The target is the cyclin-dependent kinases regulatory subunit from Fungi incertae sedis.

Target sequence: MSNSDQRAEDIAAHREEIYYSSRYSDDENEYRHVTLPKQIARWVPEGRLMSEEEWRDLGVQQSAGWEHYMIHAPEPHILLFRREKDYQLKYPNGKPKQSTSSTTTATKAGAVGGLAG

Starting antibody Fv, numbered sequentially along each chain: VH: QVQLVQSGAEVKKPGASVKVSCKASGYIFIYYIMHWVRQAPGQGLEWMGRIYANAGWTKYAPRLQDRVTMTRDTSTSTVYMELSSLRSEDTAVYYCAREDDDVPLDYWGQGTTVTVSS VL: DVVMTQSPLSLPVTLGQPASISCKSSQSLLYVDREIDLHWFQQRPGQSPRRLIYKVSNRDSGVPDRFSGSGSGTDFTLKISRVEAEDVGVYYCMQSQHFPPTFGQGTRLEIK

Structure prediction before any mutation:
């Protein structure tokens, strides 16, 4: 059995065990965390953040705008998500693709986004 | 604004099938889960199953698993619930209801009355 | 299946007075380091259900603050601090902690 077959099998067998926290917020952002069962957690890339496509491919199902923004090294199976506060009120159909991301590439977030490309 | 608009009332004979639709608007359809819940006349609510709009993954109530099928069409943002081998006890109002971020049933459709009679 | 038992099944209340609805689960919904997936719904006459409270005590947007939820383990309560005419309807608790999700049988709130 290939790794891709085993991965798909693990996700199919265990996606109903994924735990999703409710949202919590500060003045600027909303947050939540998602706890993966060990059989799915083994497929999380070590030492780096996942793109939206990547964490959705692991079976995580959640609304738009969530960013995997931090790794909690002691418990890497707990995925930490952040998005803009009141995101769904502001963007009920999601944010348009940002053509101005080049103007924000000088920020820490913009530089990280460039490295992911 | 989130809206879930269901297909119209249906009258069926025992042994037939029914397929109810639920068209979603006002949000990004593929990022949410849709549930189906039914309510027999004068009775409470019964969970029937759910479908992940993106992947099409389904999970059904064990009592209904052999008779219920849920599908979706991402191009029309529509979820379907089909119940086969209908019995008189399947007479109910059928609701679709959305799940947002693992908190179920935040928005509900208007309901579809299905009457099964000989 | 987890059985959710509501009491009372019928609740006549004088306008302006408090109301309290009990919901008990046949299995504990308590989980270490996790929120409890116990939710409350209101169904006004002739309408679809509406979620009032999610995860025990979180009020949905647009739900008046006279509604509150509490509880843990197997025992949960929905309270209405001052009943208004618009509160008439049937109230359901629901657990989604254990598969399959299950509802209580409903509590009919009426103005006497």
């Amino acid at each position: 059995m290939s790794n891709s077959d085993q991965r798909a099998e693990d996700i199919a067998a265990h996606r109903e065990e994924i735990y999703y926290s409710s949202r919590y917020s500060d003045d600027e952002n909303e947050y939540r965390h998602v706890t993966l069962p060990k059989q799915i957690a083994r497929w999380v890339p070590e030492g780096r953040l996942m793109s939206e496509e990547e964490w959705r491919d692991l079976g995580v199902q959640q609304s738009a705008g969530w960013e995997h923004y931090m790794i909690h090294a002691p418990e890497p199976h707990i995925l930490l998500f952040r998005r803009e506060k009141d995101y769904q009120l502001k963007y009920p159909n999601g944010k348009p693709k940002q053509s101005t991301s080049s103007t924000t590439t000088a920020t820490k977030a913009g530089a990280v986004g460039g490295l992911a490309g | 604004q989130v809206q879930l608009v269901q297909s119209g009332a249906e009258v069926k004979k025992p042994g037939a099938s029914v397929k109810v639709s639920c068209k979603a608007s006002g949000y990004i359809f593929i990022y949410y889960i849709m549930h189906w819940v039914r309510q027999a006349p004068g009775q409470g609510l019964e969970w029937m199953g759910r479908i992940y709009a993106n992947a099409g993954w389904t999970k059904y109530a064990p009592r209904l698993q052999d008779r219920v099928t849920m599908t979706r069409d991402t191009s029309t943002s529509t979820v379907y619930m089909e119940l086969s081998s209908l019995r008189s006890e399947d007479t109910a109002v059928y609701y679709c209801a959305r799940e947002d971020d693992d908190v179920p049933l935040d928005y509900w459709g208007q309901g579809t009355t299905v009457t099964v009679s000989s | 299946d987890v059985v959710m038992t509501q009491s009372p099944l019928s609740l006549p209340v004088t306008l302006g007075q408090p109301a309290s609805i009990s919901c008990k689960s046949s299995q504990s919904l308590l989980y270490v380091d996790r929120e409890i997936d116990l939710h409350w719904f209101q169904q006004r006459p002739g309408q679809s259900p509406r979620r009032l409270i999610y995860k025990v005590s979180n009020r949905d947007s647009g739900v008046p603050d006279r509604f509150s939820g509490s509880g843990s383990g197997t025992d949960f309560t929905l309270k209405i601090s001052r009943v208004e005419a618009e509160d008439v309807g049937v109230y359901y608790c629901m657990q989604s902690q254990h598969f399959p999700p299950t509802f209580g049988q409903g509590t009919r709130l009426e103005i006497k």

Every structure and binding outcome here comes from computation, and none from experiment.

What does heavy D102G, in CDR-H3, do to the starting design?

Result: Predicted affinity rises sharply. Heavy Asp102 rests against target Tyr20, whereas glycine only grazes Tyr20 and Arg32, and light Glu35 stops packing against target Ser22. Lost contacts do not explain a gain, but glycine may relieve crowding or let the loop bend more comfortably. This mutant becomes the template, the design on which further mutations are made and judged.

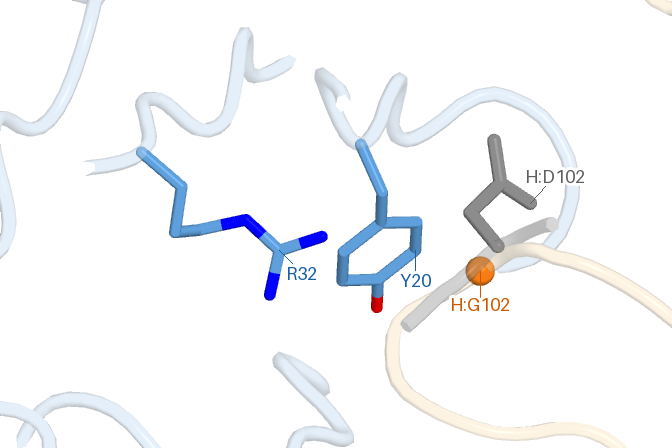
Heavy D102G is shown with the old side chain in gray, the new residue in orange, and target Tyr20 and Arg32 in blue. Throughout, dashed lines are the polar contacts of just the one model drawn; some don't hold up in repeat predictions, and the text doesn't count them.

How do heavy G26A, Y32Q and W57E fare together?

Result: The mutant is predicted to bind more weakly and is set aside. In CDR-H1, heavy Ala26 loses a faint touch on target Pro92 and Asn93, and heavy Gln32 gives up the tyrosine's packing on target Ser63 and hydrogen bond to Gln88. In CDR-H2, heavy Glu57 replaces packing on target Arg15 with a salt bridge. The antibody also shifts on the target, so no single mutation can be blamed.

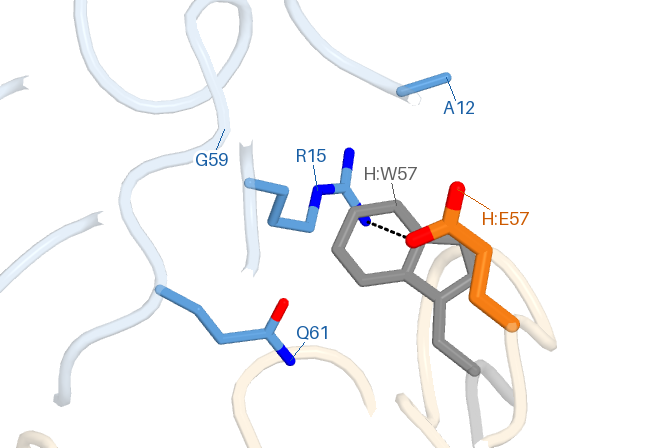
Heavy W57E is shown with target Ala12, Arg15, Gly59 and Gln61.

What follows from heavy G26S?

Result: It is predicted to be tolerated, with no clear gain, and the template keeps glycine. Either residue only brushes target Pro92 and Asn93, which suggests that this position contributes little.

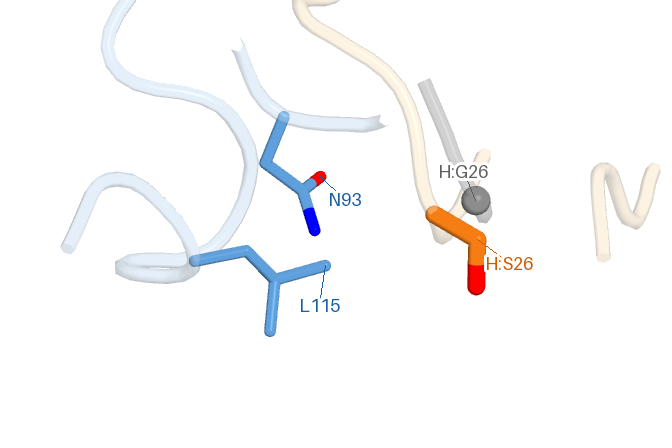
Heavy G26S appears with target Asn93 and Leu115.

What happens when heavy Y27V, R50H and D101Y are combined?

Result: Predicted affinity falls, and the template stands. Heavy Asp101, in CDR-H3, forms salt bridges with target Arg23, Arg32 and Arg83 and hydrogen bonds with Ser63 and Trp66. Tyrosine forfeits these and lies against target Tyr20, Gln61 and Gln62. Heavy Val27 loses a backbone hydrogen bond to target Asn93, while target Glu16 loses its salt bridge with heavy Arg50 and its hydrogen bond with heavy Tyr52. Taking an acid out of an arginine cluster is a plausible cost, though it is not isolated here.

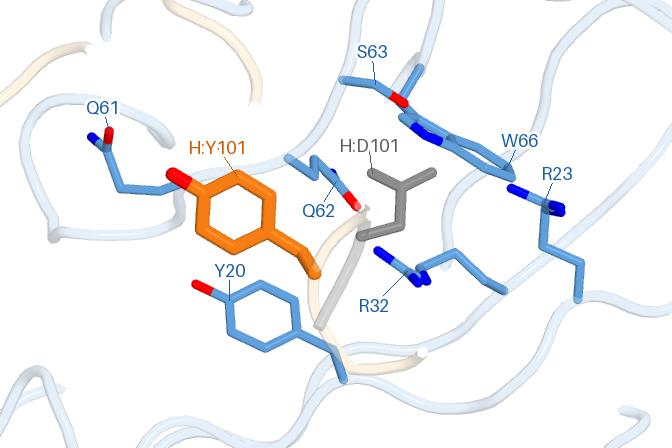
Heavy D101Y is drawn among target Tyr20, Arg23, Arg32, Ser63 and Trp66.

How does heavy Y31E, in CDR-H1, compare with the template?

Result: The mutation is computed to be unfavorable and is dropped. Heavy Tyr31 lies across target Arg56, Ser63 and Ala64. Glutamate makes a salt bridge with Arg56 and adds hydrogen bonds involving the backbone, but it also comes close to target Glu52. Repulsion between the acids and loss of the broad ring may outweigh the new bonds.

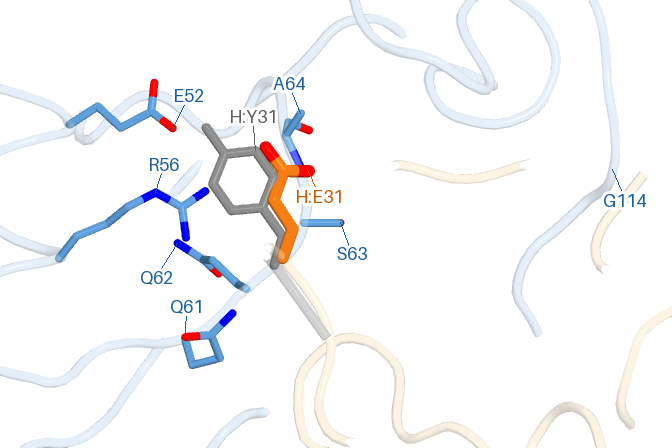
Heavy Y31E is shown with target Glu52, Arg56, Ser63 and Ala64.

What is the effect of heavy G102M?

Result: The mutant is predicted to bind far more weakly, so glycine stays. Methionine presses against target Tyr20, as the starting aspartate does, and heavy Tyr52 loses its hydrogen bond to target Glu16. Both an acidic and a hydrophobic side chain trail glycine by a wide margin, pointing to space or backbone shape more than charge.

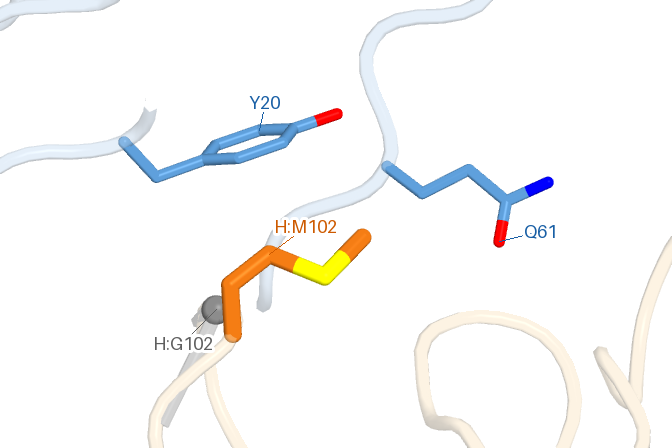
Heavy G102M appears with target Tyr20 and Gln61.

Does heavy N54D, in CDR-H2, change the prediction?

Result: Predicted affinity holds about level, and the template is unchanged. Amide and acid alike make only glancing contact with target Gln61. Heavy Tyr52 loses its hydrogen bond to target Glu16, perhaps offset by heavy Trp57 meeting target Gly59 and light Lys55 bonding to target Tyr19.

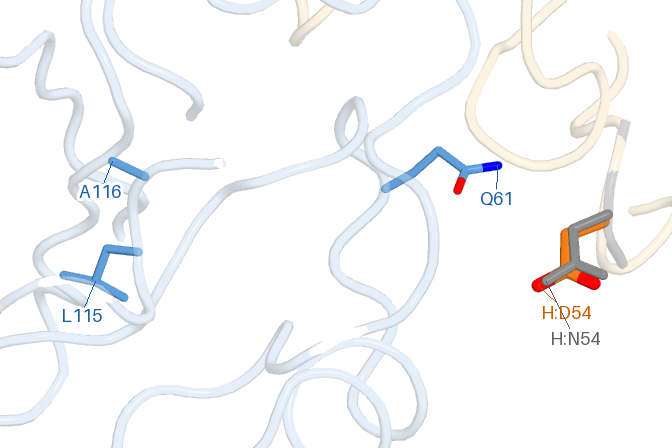
Heavy N54D is drawn with target Gln61, Leu115 and Ala116.

What comes of heavy I30V, in CDR-H1?

Result: It is computed to be neutral and is not carried forward. Isoleucine skims target Gln61, while valine forms a backbone hydrogen bond to it. Such a bond needs no particular side chain, which may be why one carbon fewer matters little.

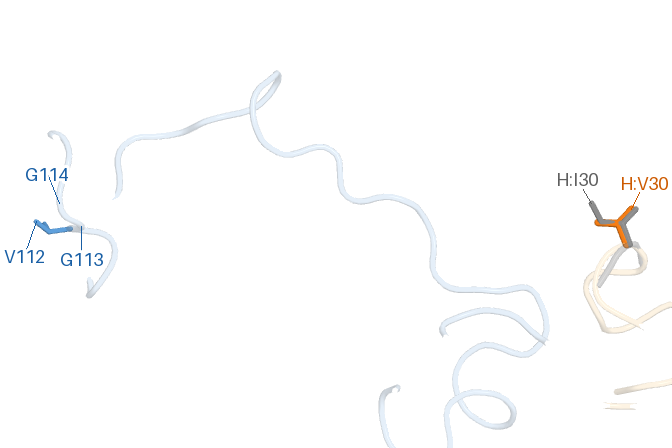
Heavy I30V is shown with target Val112, Gly113 and Gly114.

How does the template respond to heavy Y32H?

Result: The mutant is predicted to bind more tightly and becomes the template. Histidine keeps the packing on target Ser63 but drops the hydrogen bond to Gln88, and light Glu35 settles back against target Ser22. A smaller ring may fit better while preserving a contact that the glutamine mutant lacks, though the contacts do not fully explain the gain.

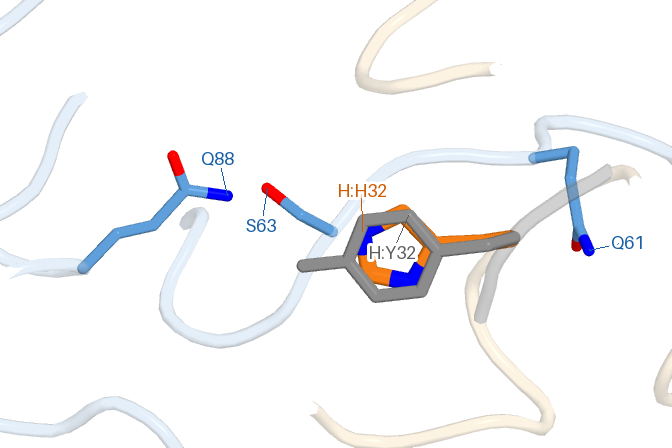
Heavy Y32H appears with target Gln61, Ser63 and Gln88.

What does heavy Y31Q do?

Result: It is predicted to be damaging, and tyrosine remains. Glutamine still lies against target Arg56, Ser63 and Ala64 and adds a hydrogen bond to the Ala64 backbone. Light Lys55 gains a bond to target Tyr19, while light Glu35 loses its packing on target Ser22. Glutamine is uncharged, so repulsion cannot explain both replacements of heavy Tyr31. The aromatic surface probably matters in itself.

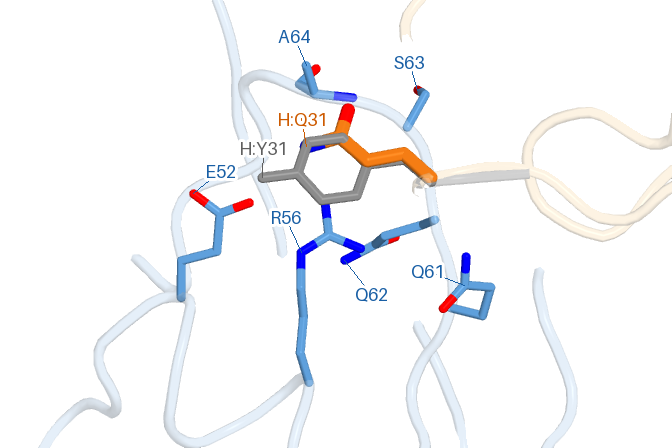
Heavy Y31Q is drawn with target Arg56, Ser63 and Ala64.

What happens with heavy A55D plus light Y31K and D60S?

Result: The combination is predicted to be advantageous, and all three mutations enter the template. Heavy Ala55, in CDR-H2, has no lasting contact, but aspartate forms a salt bridge with target Arg15. Packing also appears between heavy Tyr52 and that arginine, and between heavy Trp57 and target Glu16. Neither light position, in CDR-L1 or CDR-L2, engages the target steadily before or after. This mutant alone cannot divide the credit.

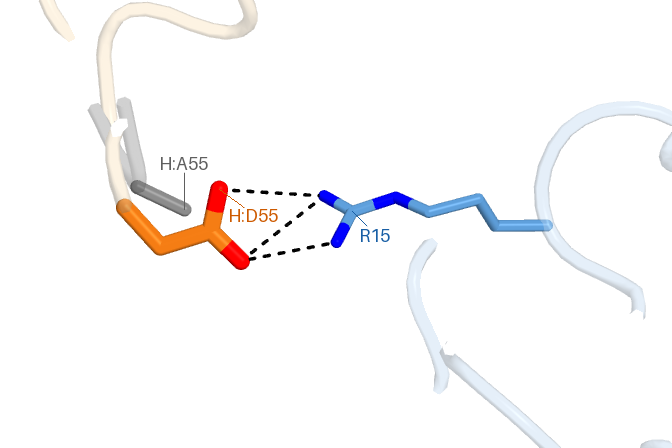
Heavy A55D is shown with target Arg15.

How does light K55L, in CDR-L2, fare?

Result: The mutant is predicted to bind about as tightly as the template, which keeps lysine. A hydrogen bond to the backbone of target Tyr20 gives way to leucine packing against target Ser22, apparently an even trade.

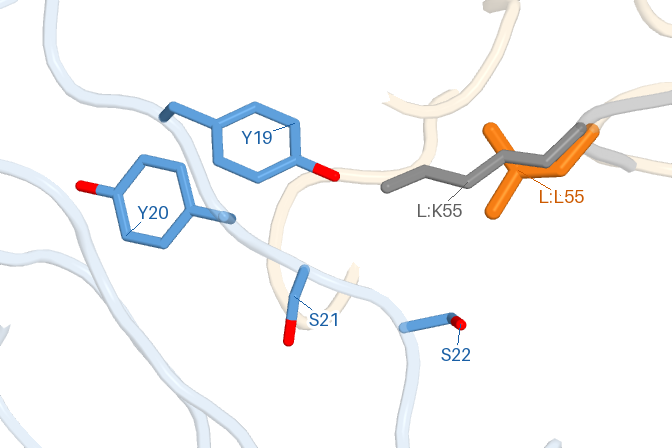
Light K55L appears with target Tyr19, Tyr20, Ser21 and Ser22.

What is the effect of heavy D55A?

Result: Predicted affinity falls, so aspartate is retained. The salt bridge to target Arg15 disappears, along with contacts from heavy Tyr27 to target Asn93 and from heavy Ile30 and Ile33 to target Gln61. Because both light mutations remain, this comparison isolates a contribution from heavy Asp55, probably through charge pairing that also steadies the neighboring loop.

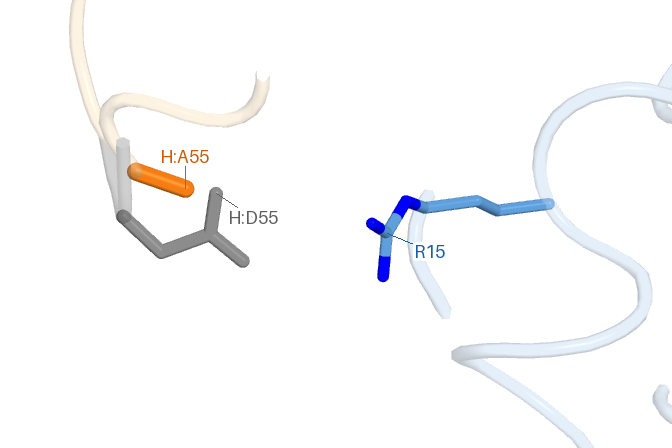
Heavy D55A is drawn with target Arg15.

What do heavy I30T, Y31F and D55N do together?

Result: The set is computed to be unfavorable and is not adopted. Heavy Thr30 keeps the backbone hydrogen bond that isoleucine now makes to target Gln61, and heavy Phe31 covers the same target residues as tyrosine. Heavy Asn55, lacking a charge, only brushes target Arg15. The missing salt bridge is the likeliest cause, in line with heavy D55A, although the other mutations may contribute.

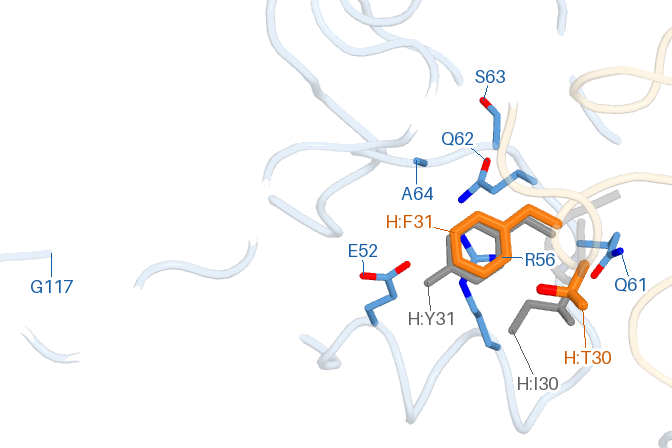
Heavy Y31F and I30T are shown with target Arg56, Gln61, Ser63 and Ala64.

How does a mutant carrying heavy Y27N, Y31D and D101K compare?

Result: Predicted affinity falls steeply, and the template stays. Heavy Lys101 loses the aspartate's salt bridges with target Arg23, Arg32 and Arg83 and its hydrogen bonds with Ser63 and Trp66. Heavy Asp31 pairs with target Arg56 but packs less widely than tyrosine, heavy Asn27 loses the backbone bond to target Asn93, and heavy His32 no longer rests on target Ser63. Reversing the charge beside the arginines probably costs most, but the mutations are not tested separately.

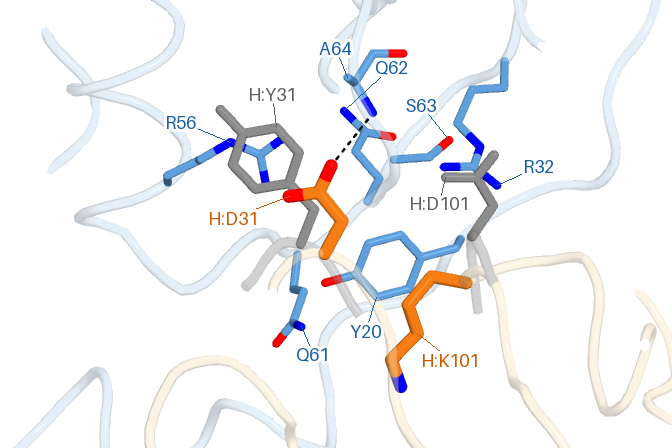
Heavy D101K and Y31D appear with target Tyr20, Arg32, Arg56 and Ser63.

What follows from heavy Y52R, in CDR-H2?

Result: It is predicted to be damaging and is left out. Heavy Tyr52 lies against target Arg15 and Gln61 and hydrogen-bonds to Glu16. Arginine keeps only the Gln61 packing and brings a positive charge near Arg15, while heavy Arg50 loses its salt bridge with target Glu16. Repulsion may be unsettling this whole patch.

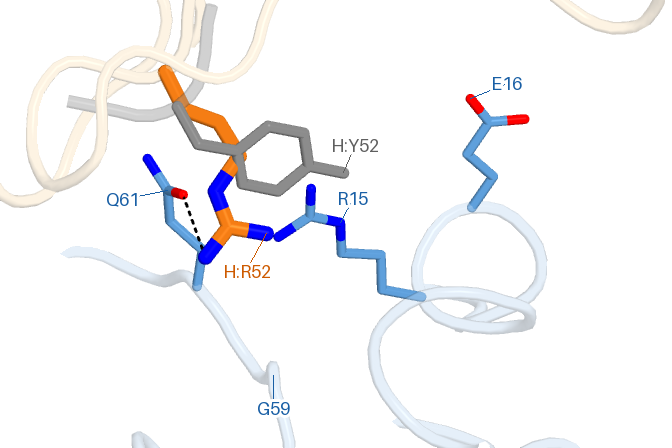
Heavy Y52R is drawn with target Arg15, Glu16, Gly59 and Gln61.

The best design overall carries heavy Y32H, A55D and D102G with light Y31K and D60S. It is predicted to bind far more tightly than the starting design, and its interface is modelled with confidence.

Final sequence: VH: QVQLVQSGAEVKKPGASVKVSCKASGYIFIYHIMHWVRQAPGQGLEWMGRIYANDGWTKYAPRLQDRVTMTRDTSTSTVYMELSSLRSEDTAVYYCAREDDGVPLDYWGQGTTVTVSS VL: DVVMTQSPLSLPVTLGQPASISCKSSQSLLKVDREIDLHWFQQRPGQSPRRLIYKVSNRSSGVPDRFSGSGSGTDFTLKISRVEAEDVGVYYCMQSQHFPPTFGQGTRLEIK

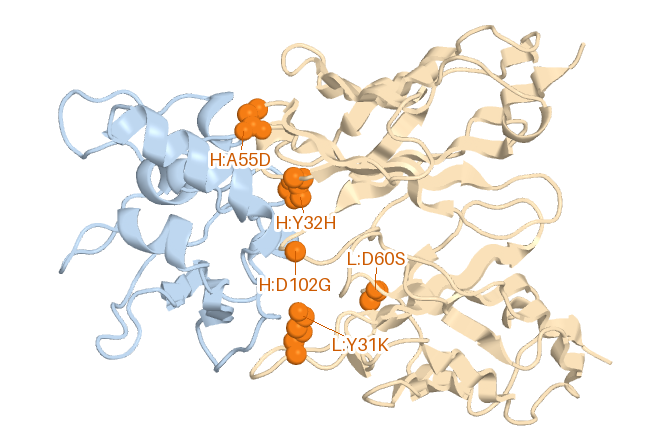
The whole final complex has the target in pale blue, the antibody in pale orange, and side chains that differ from the start as orange spheres.

Against this target, the predictions favor well-placed acids facing its arginines: heavy Asp55 for target Arg15 and, on the evidence of combined mutations, heavy Asp101 for target Arg23, Arg32 and Arg83. Target Arg56, with Glu52 nearby, is better served by the ring of heavy Tyr31. They also favor histidine at heavy 32, glycine at heavy 102, and tyrosine at heavy 52, which joins heavy Arg50 and Trp57 around target Arg15 and Glu16. Light Arg34 and Glu35 meet the target loop spanning Tyr19 to Ser22, though their importance is untested.

Modest changes at heavy 26, 30 and 54, and leucine at light 55, are predicted to be tolerated. The choices to avoid are aspartate or methionine at heavy 102, flexible polar replacements for the ring at heavy 31, loss of the acid at heavy 55 or 101, and positive charge beside the target's arginines.